The target is a metalloregulator of the ArsR/SmtB family of transcription factors, from Actinomycetota. The sequence shown may be a single domain of the protein.

Target sequence: MDVFAVLAEPARRRILDRLRRSESSVGELVRELSMGQPAVSKHLKVLREAGLVSSRTAAQQRIYRVEPRPLAALDEWLAPYRRLWDDRLDALEAHLDRQE

The site is mostly helical and combines residues near the target's N-terminus with a stretch from Trp77 to Glu100, presenting aromatic, aliphatic and charged side chains. The binder is a helical miniprotein of 93 residues.

Starting binder: SVAELREAVREFRAAEPEMEKDPEIGGLLSLAKALFGAGEVAEEELRRRPSPELQALYEAAREALERVLEELARLSPEMARFVRAVREVFERQ

A model of the two together, with the target as the first chain:
């Protein structure tokens, strides 16, 4: 699954936002985000396979955390594409302003 | 209509600074901008060098953008009017 489909899903963004605050178990995510455990587990698998989260075993629990470097690298990679939007909107506005 | 698009663009530009300050709306707007730009670059490169991988990336970026814009439009009336006006001018019929 490509990174665009990964980030387009609201549930995965909610999980990422929560994990940015602190690492968490599946049970904590289920409780705090009011999501079913099968859904949380599926989304975590997708996020892990995309390299955006990782897990470790602690006290018979699996603990998930955000990978900060891959997420920062993705944001930097996306920045030129965000600038393209701004450029195209500026051009559209200028064109429309010349219309009667 | 073009007149409706002009007004929608002006309203969006006026609201954009406040949208950017809201953590949820600002994050969605940033993602929408990135998805739009990625799709534009992929489309241009496809015209030069078609490939199944690049086509899939383009379609994924377009599909993701649609989902993000729908979510954003539910949270921002200015975005909703902007998206509707763009569709009416460029997707009429």
């Amino acid at each position: 699954m490509d990174v665009f489909a990964v980030l387009a899903e609201p549930a995965r963004r909610r999980i990422l936002d929560r994990l940015r605050r602190s690492e968490s178990s599946v049970g904590e995510l289920v409780r705090e985000l009011s999501m079913g455990q099968p859904a949380v587990s599926k989304h975590l698998k997708v996020l892990r396979e995309a390299g955006l989260v990782s897990s470790r075993t602690a006290a018979q629990q699996r603990i998930y955390r955000v990978e900060p470097r891959p997420l920062a690298a993705l944001d930097e990679w996306l920045a030129p594409y965000r600038r393209l939007w701004d450029d195209r909107l500026d051009a559209l506005e200028a064109h429309l302003d010349r219309q009667e | 209509s073009v007149a409706e698009l002009r007004e929608a663009v002006r309203e969006f530009r006026a609201a954009e600074p406040e949208m950017e300050k809201d953590p949820e709306i600002g994050g969605l707007l940033s993602l929408a901008k990135a998805l739009f730009g990625a799709g534009e670059v992929a489309e241009e490169e496809l015209r030069r060098r078609p490939s199944p991988e690049l086509q899939a990336l383009y379609e994924a970026a377009r599909e993701a953008l649609e989902r993000v814009l729908e979510e954003l439009a539910r949270l921002s009336p200015e975005m909703a009017r902007f998206v509707r006006a763009v569709r009416e001018v460029f997707e009429r019929q």

All structures here are models, and every verdict on binding is a prediction computed from them, not a measurement. Each candidate carries one or more mutations in the binder and is compared with the parent, the best design up to that point.

## Candidate 1: position 40

Mutating Glu40 to Met gives a poorer predicted binder. In the second helix, glutamate forms a salt bridge with the target's Arg88 and lies against Leu84. Methionine only packs against Arg88, and the loss of a polar partner for that arginine probably accounts for the decline.

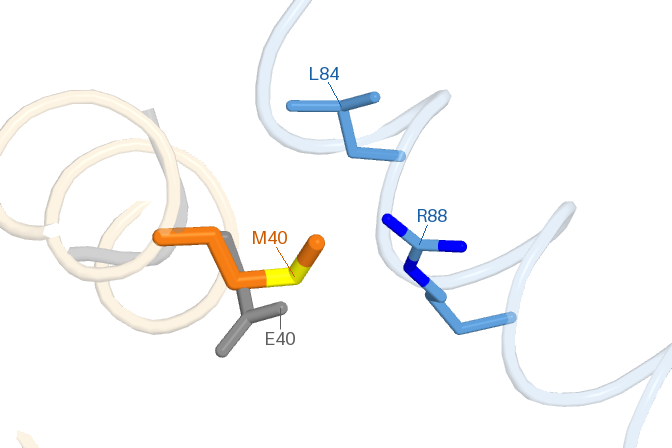
Glu40 to Met beside target Leu84 and Arg88, with the old side chain gray, the new one orange and target residues blue. Throughout, dashed lines are the polar contacts of just the one model drawn; the text counts only contacts that most of the models share.

## Candidate 2: positions 12, 37, 40 and 61

Combining Phe12 to Lys, Gly37 to Val, Glu40 to Asp and Ala61 to Tyr yields a far poorer predicted binder. In the parent these positions face the target's Trp85, Tyr81, Arg88 and Phe4, respectively. The new complex cannot be modeled reliably, and no single mutation can be blamed.

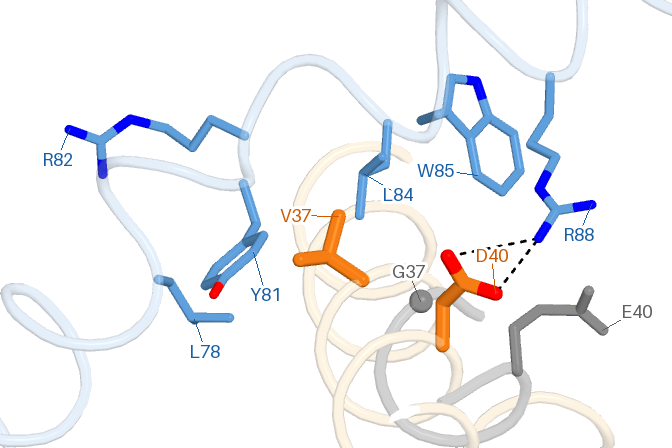
Gly37 to Val and Glu40 to Asp near target Tyr81, Leu84 and Arg88.

## Candidate 3: position 13

With Arg13 to Asn, the design is a poorer predicted binder. This first-helix arginine lies along the target's Leu89 and forms salt bridges with Asp90 and Glu93. Asparagine manages only a hydrogen bond to Glu93, suggesting that this acidic patch needs length and positive charge.

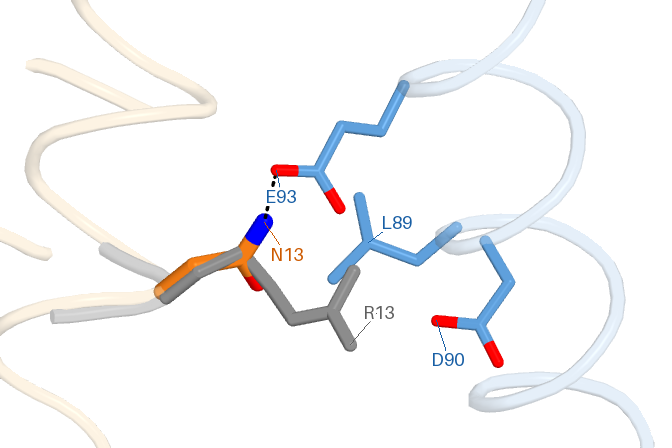
Arg13 to Asn with target Leu89, Asp90 and Glu93.

## Candidate 4: position 38

Ala38 to Tyr produces a better predicted binder. Alanine, in the second helix, touches the target's Phe4 and Tyr81. Tyrosine keeps both contacts and also reaches Trp77, so its ring plausibly fills space in an aromatic cluster that a methyl group leaves open. This candidate becomes the parent.

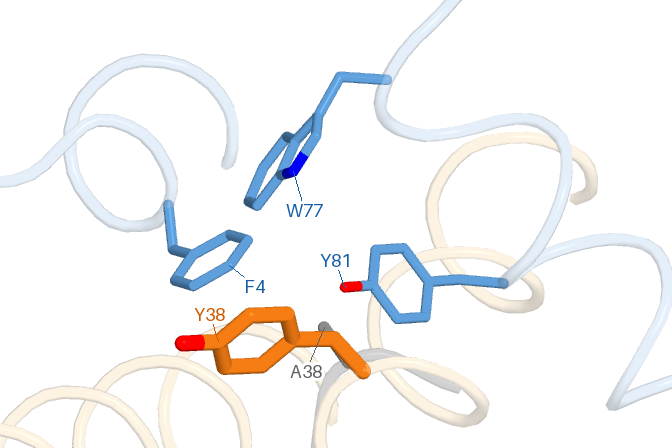
Ala38 to Tyr with target Phe4, Trp77 and Tyr81.

## Candidate 5: position 35

Changing Leu35 to Ile leaves an equally good predicted binder. Both isomers pack against the target's Phe4, and moving the branch point apparently matters little. The parent keeps leucine.

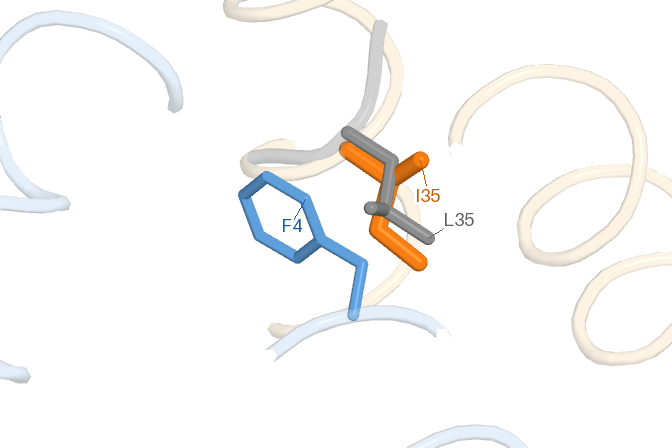
Leu35 to Ile beside target Phe4.

## Candidate 6: position 35

Leu35 to Ala makes a better predicted binder. Alanine still touches the target's Phe4, and the binder's Leu31 now reaches that ring too, although its Glu71 loses contact with target Pro10. Less bulk than leucine or isoleucine may let Phe4 settle more comfortably against the second helix. Ala35 joins Tyr38 in the parent.

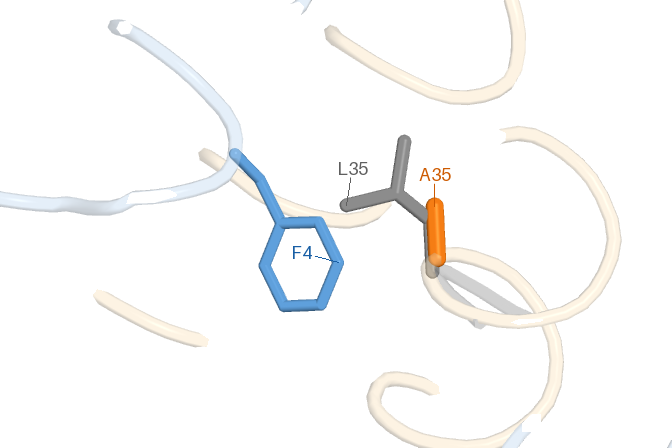
Leu35 to Ala beside target Phe4.

## Candidate 7: position 10

After Arg10 to Lys, the design is a comparable predicted binder. Arginine in the first helix pairs with the target's Asp97, whereas lysine finds no lasting partner. That salt bridge seems to contribute little, as is common for exposed ion pairs. The parent is unchanged.

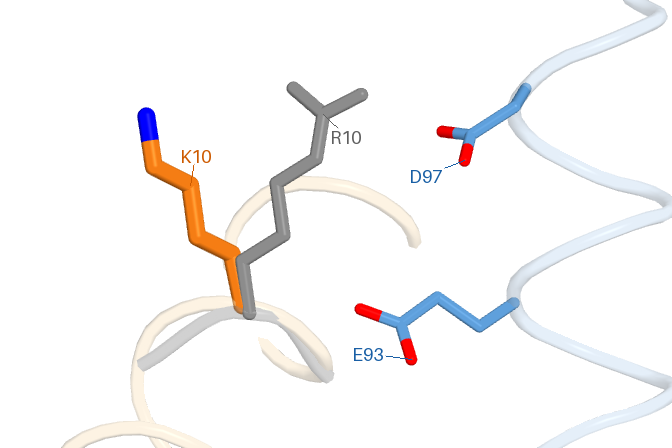
Arg10 to Lys near target Glu93 and Asp97.

## Candidate 8: positions 6, 61, 64 and 67

Together, Arg6 to Ile, Ala61 to Leu, Ala64 to Phe and Arg67 to Phe give a far poorer predicted binder. Position 6 loses its hydrogen bond to the backbone of target Leu96, and position 67 its salt bridge with target Glu9. In the third helix, larger side chains replace both alanines against the target's Phe4, with Phe64 also reaching Leu7 and Ala8. Crowding and lost polar contacts are both plausible causes.

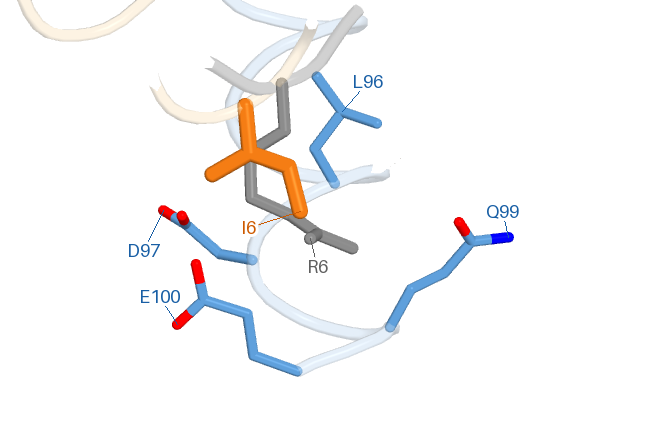
Arg6 to Ile with target Leu96, Asp97 and Glu100.

## Candidate 9: position 12

Phe12 to Arg results in a far poorer predicted binder. The first-helix phenylalanine rests on the target's Trp85 and Leu89, while arginine makes no stable contact. The binder's Phe82 also loses Leu89, and its Val86 and Phe90 come against Trp85. A charge seems unable to replace the ring on this hydrophobic surface.

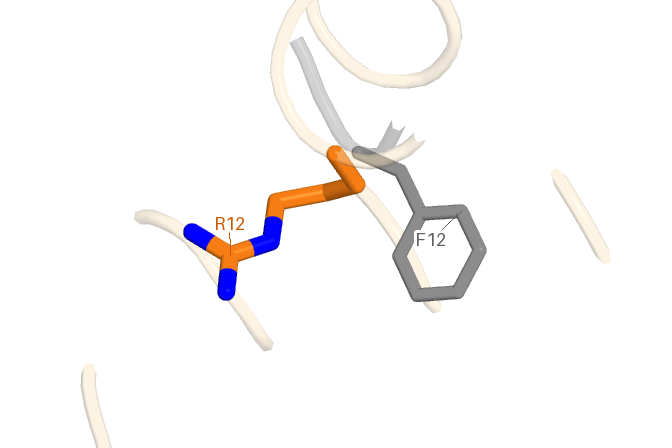
Phe12 to Arg, with the old binder superimposed on the new pose and no target residue near enough to draw.

## Candidate 10: position 6

Mutating Arg6 to Gln gives neither a better nor a poorer predicted binder. Glutamine preserves the packing against target Leu96 and Glu100 and the hydrogen bond to the Leu96 backbone, and adds hydrogen bonds to Asp97 and Glu100. Positive charge appears unnecessary here, but the parent retains arginine.

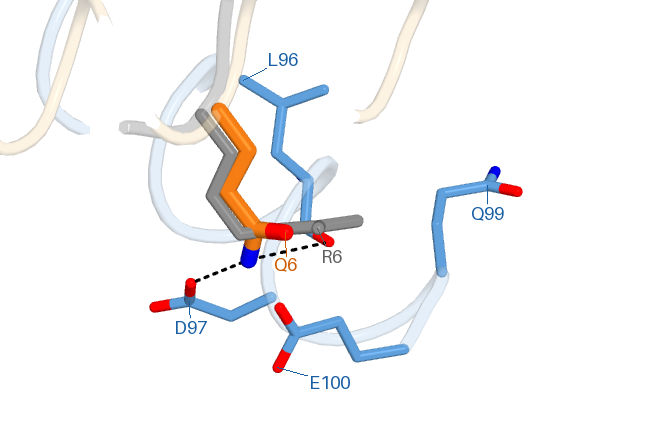
Arg6 to Gln with target Leu96, Asp97 and Glu100.

## Candidate 11: positions 32, 34, 35 and 40

The set Ala32 to Leu, Ala34 to Tyr, Ala35 to Arg and Glu40 to His makes a far poorer predicted binder. No dependable model of the complex emerges. The three alanines lie by the target's Trp85, Leu78 and Phe4, so enlarging them may overcrowd the second helix's face, and the glutamate that pairs with Arg88 is gone too. These effects cannot be separated.

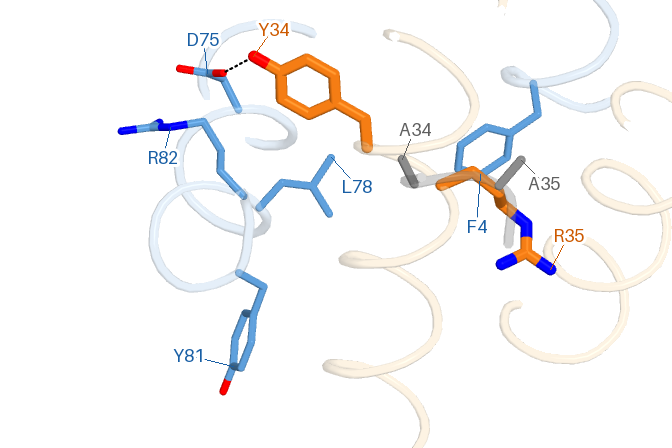
Ala34 to Tyr and Ala35 to Arg near target Phe4, Leu78 and Tyr81.

## Candidate 12: positions 6, 28, 34 and 82

With Arg6 to Leu, Leu28 to Val, Ala34 to Leu and Phe82 to Met, the candidate is a far poorer predicted binder. Leu6 lacks the backbone hydrogen bond, position 28 remains marginal, and Leu34 touches target Arg82 as well as Leu78. Met82, in the fourth helix, loses the phenylalanine's packing on target Trp85 and Leu89. The binder's Phe12 also loses Leu89, and its Lys33 the salt bridge to target Asp86. The damage may center on this patch, though no mutation is isolated.

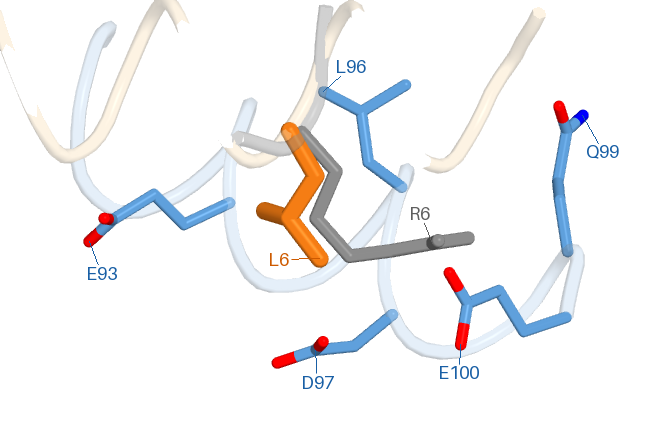
Arg6 to Leu with target Glu93, Leu96 and Glu100.

## Candidate 13: position 37

Gly37 to Met gives a far poorer predicted binder. Glycine only grazes the target's Tyr81 and Leu84, whereas methionine presses against both, plus Leu78 and Arg82. Meanwhile the binder's Lys33 loses target Arg82 and its salt bridge with Asp86. The side chain probably wedges closely fitted helices apart, showing that added contact need not mean a better fit.

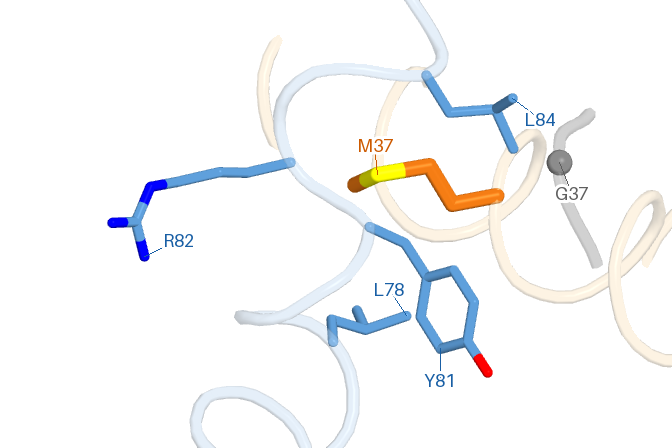
Gly37 to Met among target Leu78, Tyr81, Arg82 and Leu84.

## Candidate 14: position 40

Glu40 to Asn yields an essentially equivalent predicted binder. A hydrogen bond replaces the salt bridge with the target's Arg88. Set beside the methionine result, this suggests that a polar partner suffices, even without charge. Glutamate stays in the parent.

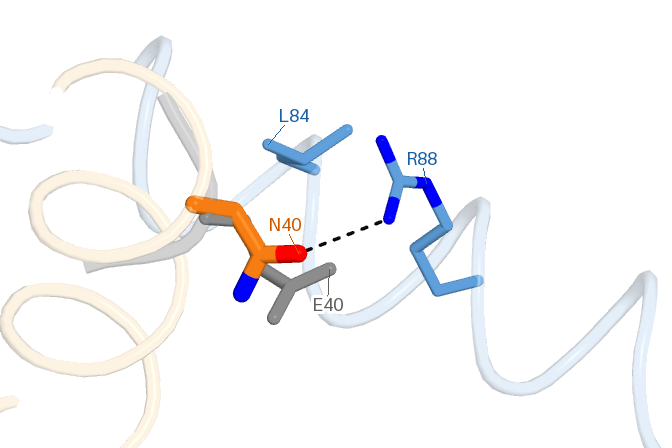
Glu40 to Asn beside target Leu84 and Arg88.

## Candidate 15: position 64

Changing Ala64 to Gln produces a far poorer predicted binder. Alanine sits against the target's Phe4, and glutamine extends to Ala5 and Ala8 as well, while the binder's Ala61 loses Phe4. The likely problem is a long polar side chain in a tight, nonpolar space that offers its amide no partner.

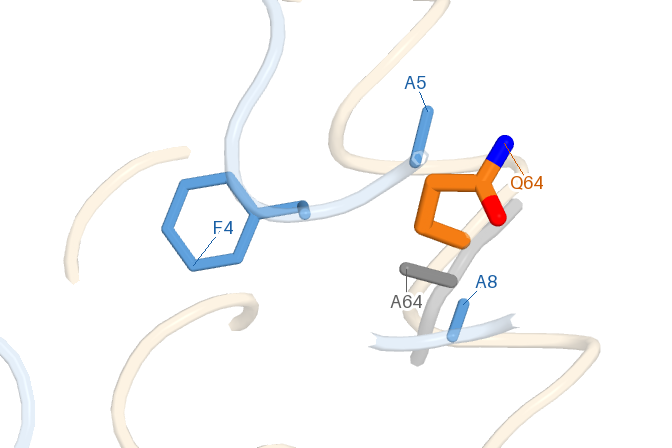
Ala64 to Gln with target Phe4, Ala5 and Ala8.

## Candidate 16: positions 13, 36, 60 and 68

Arg13 to Lys, Phe36 to Tyr, Ala60 to Ser and Val68 to Met together make a better predicted binder. Lysine keeps the salt bridges with target Asp90 and Glu93, and tyrosine keeps the packing on Trp85 and Arg88. In the third helix, serine hydrogen-bonds to the target's Asp2, which alanine hardly reaches, and methionine touches Ala8, where valine has no consistent contact. Any of these may contribute, and all four pass into the parent.

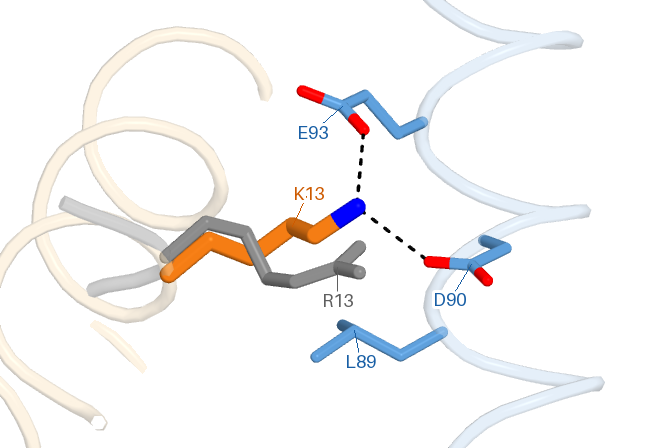
Arg13 to Lys with target Leu89, Asp90 and Glu93.

## Candidate 17: position 67

With Arg67 to Lys, the design remains a similar predicted binder. The third-helix arginine packs on the target's Ala8 and pairs with Glu9, and lysine sustains neither contact. Both therefore seem dispensable. The parent is kept.

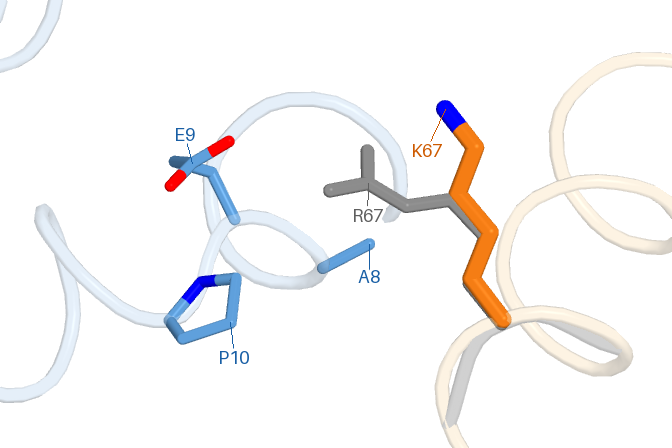
Arg67 to Lys near target Ala8, Glu9 and Pro10.

## Candidate 18: position 46

Leu46 to Ile gives a predicted binder on a par with the parent. Neither side chain, late in the second helix, makes sustained contact with the target, so little effect is expected. The mutation is not retained.

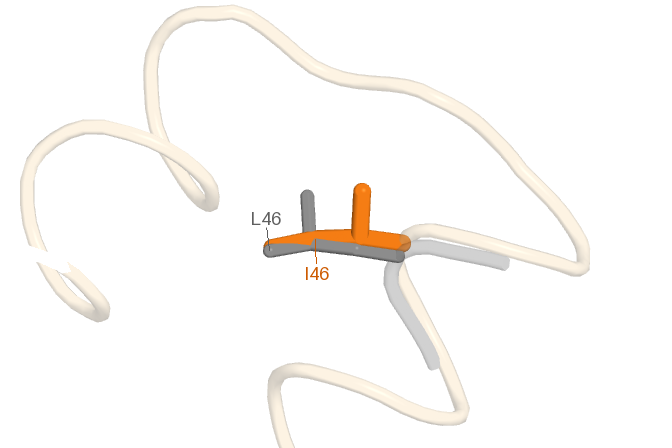
Leu46 to Ile, with no target residue near enough to draw.

## Candidate 19: positions 30, 33, 60 and 64

Combining Ser30 to Gln, Lys33 to Arg, Ser60 to Phe and Ala64 to Leu gives a far poorer predicted binder. The model cannot place it with confidence. All four side chains grow, the first two near the target's Arg82 and the others by Asp2 and Phe4. Crowding at position 64 would agree with the glutamine result, but the cause is unresolved.

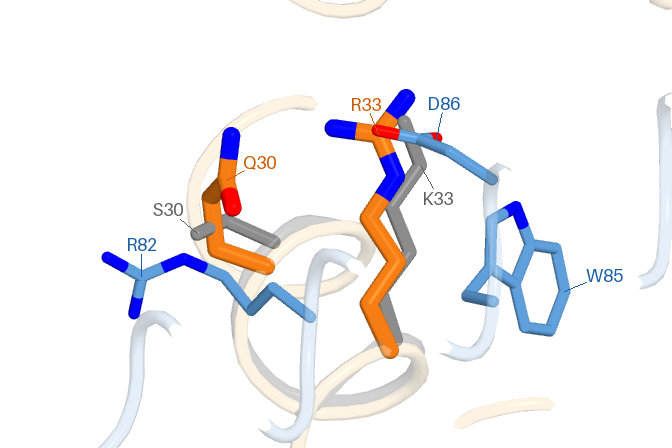
Lys33 to Arg and Ser30 to Gln near target Arg82, Trp85 and Asp86.

## The resulting design

The best design overall is candidate 16, which carries Lys13, Ala35, Tyr36, Tyr38, Ser60 and Met68. It is a far better predicted binder than the starting design, and its interface is modeled with confidence.

Final binder: SVAELREAVREFKAAEPEMEKDPEIGGLLSLAKAAYGYGEVAEEELRRRPSPELQALYESAREALERMLEELARLSPEMARFVRAVREVFERQ

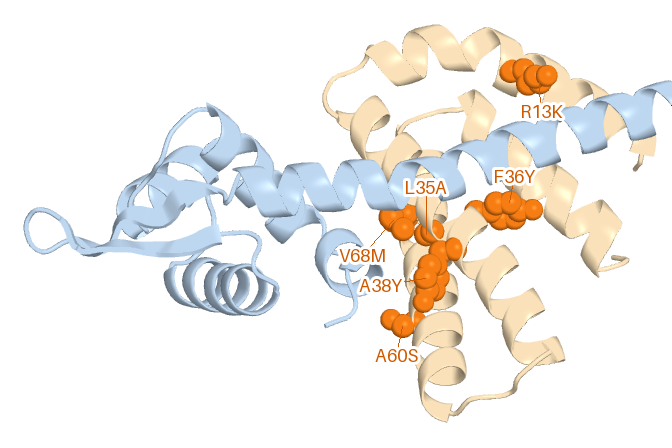
The final complex, with the target pale blue, the binder pale orange and side chains that differ from the start as orange spheres.

## What the target asks of a binder

The predictions favor careful packing on two hydrophobic patches. At the target's Phe4, Trp77 and Tyr81, they favor tyrosine at binder position 38, with small alanines at 35 and 64 and glycine at neighboring 37. At the target's Trp85 and Leu89, they favor keeping the binder's Phe12, accompanied by aromatic rings at 36 and 82, although those two are not tested alone.

Around these patches, the models prefer a long cationic side chain at binder position 13, facing target Asp90 and Glu93, and a hydrogen-bond acceptor at 40, facing Arg88. Ser60 and Met68 belong to a favorable combination, while positions 6, 10 and 67 tolerate the polar replacements tried singly. The changes predicted to cost most, and so to be avoided, are a charge at position 12 and added bulk at 37 or 64.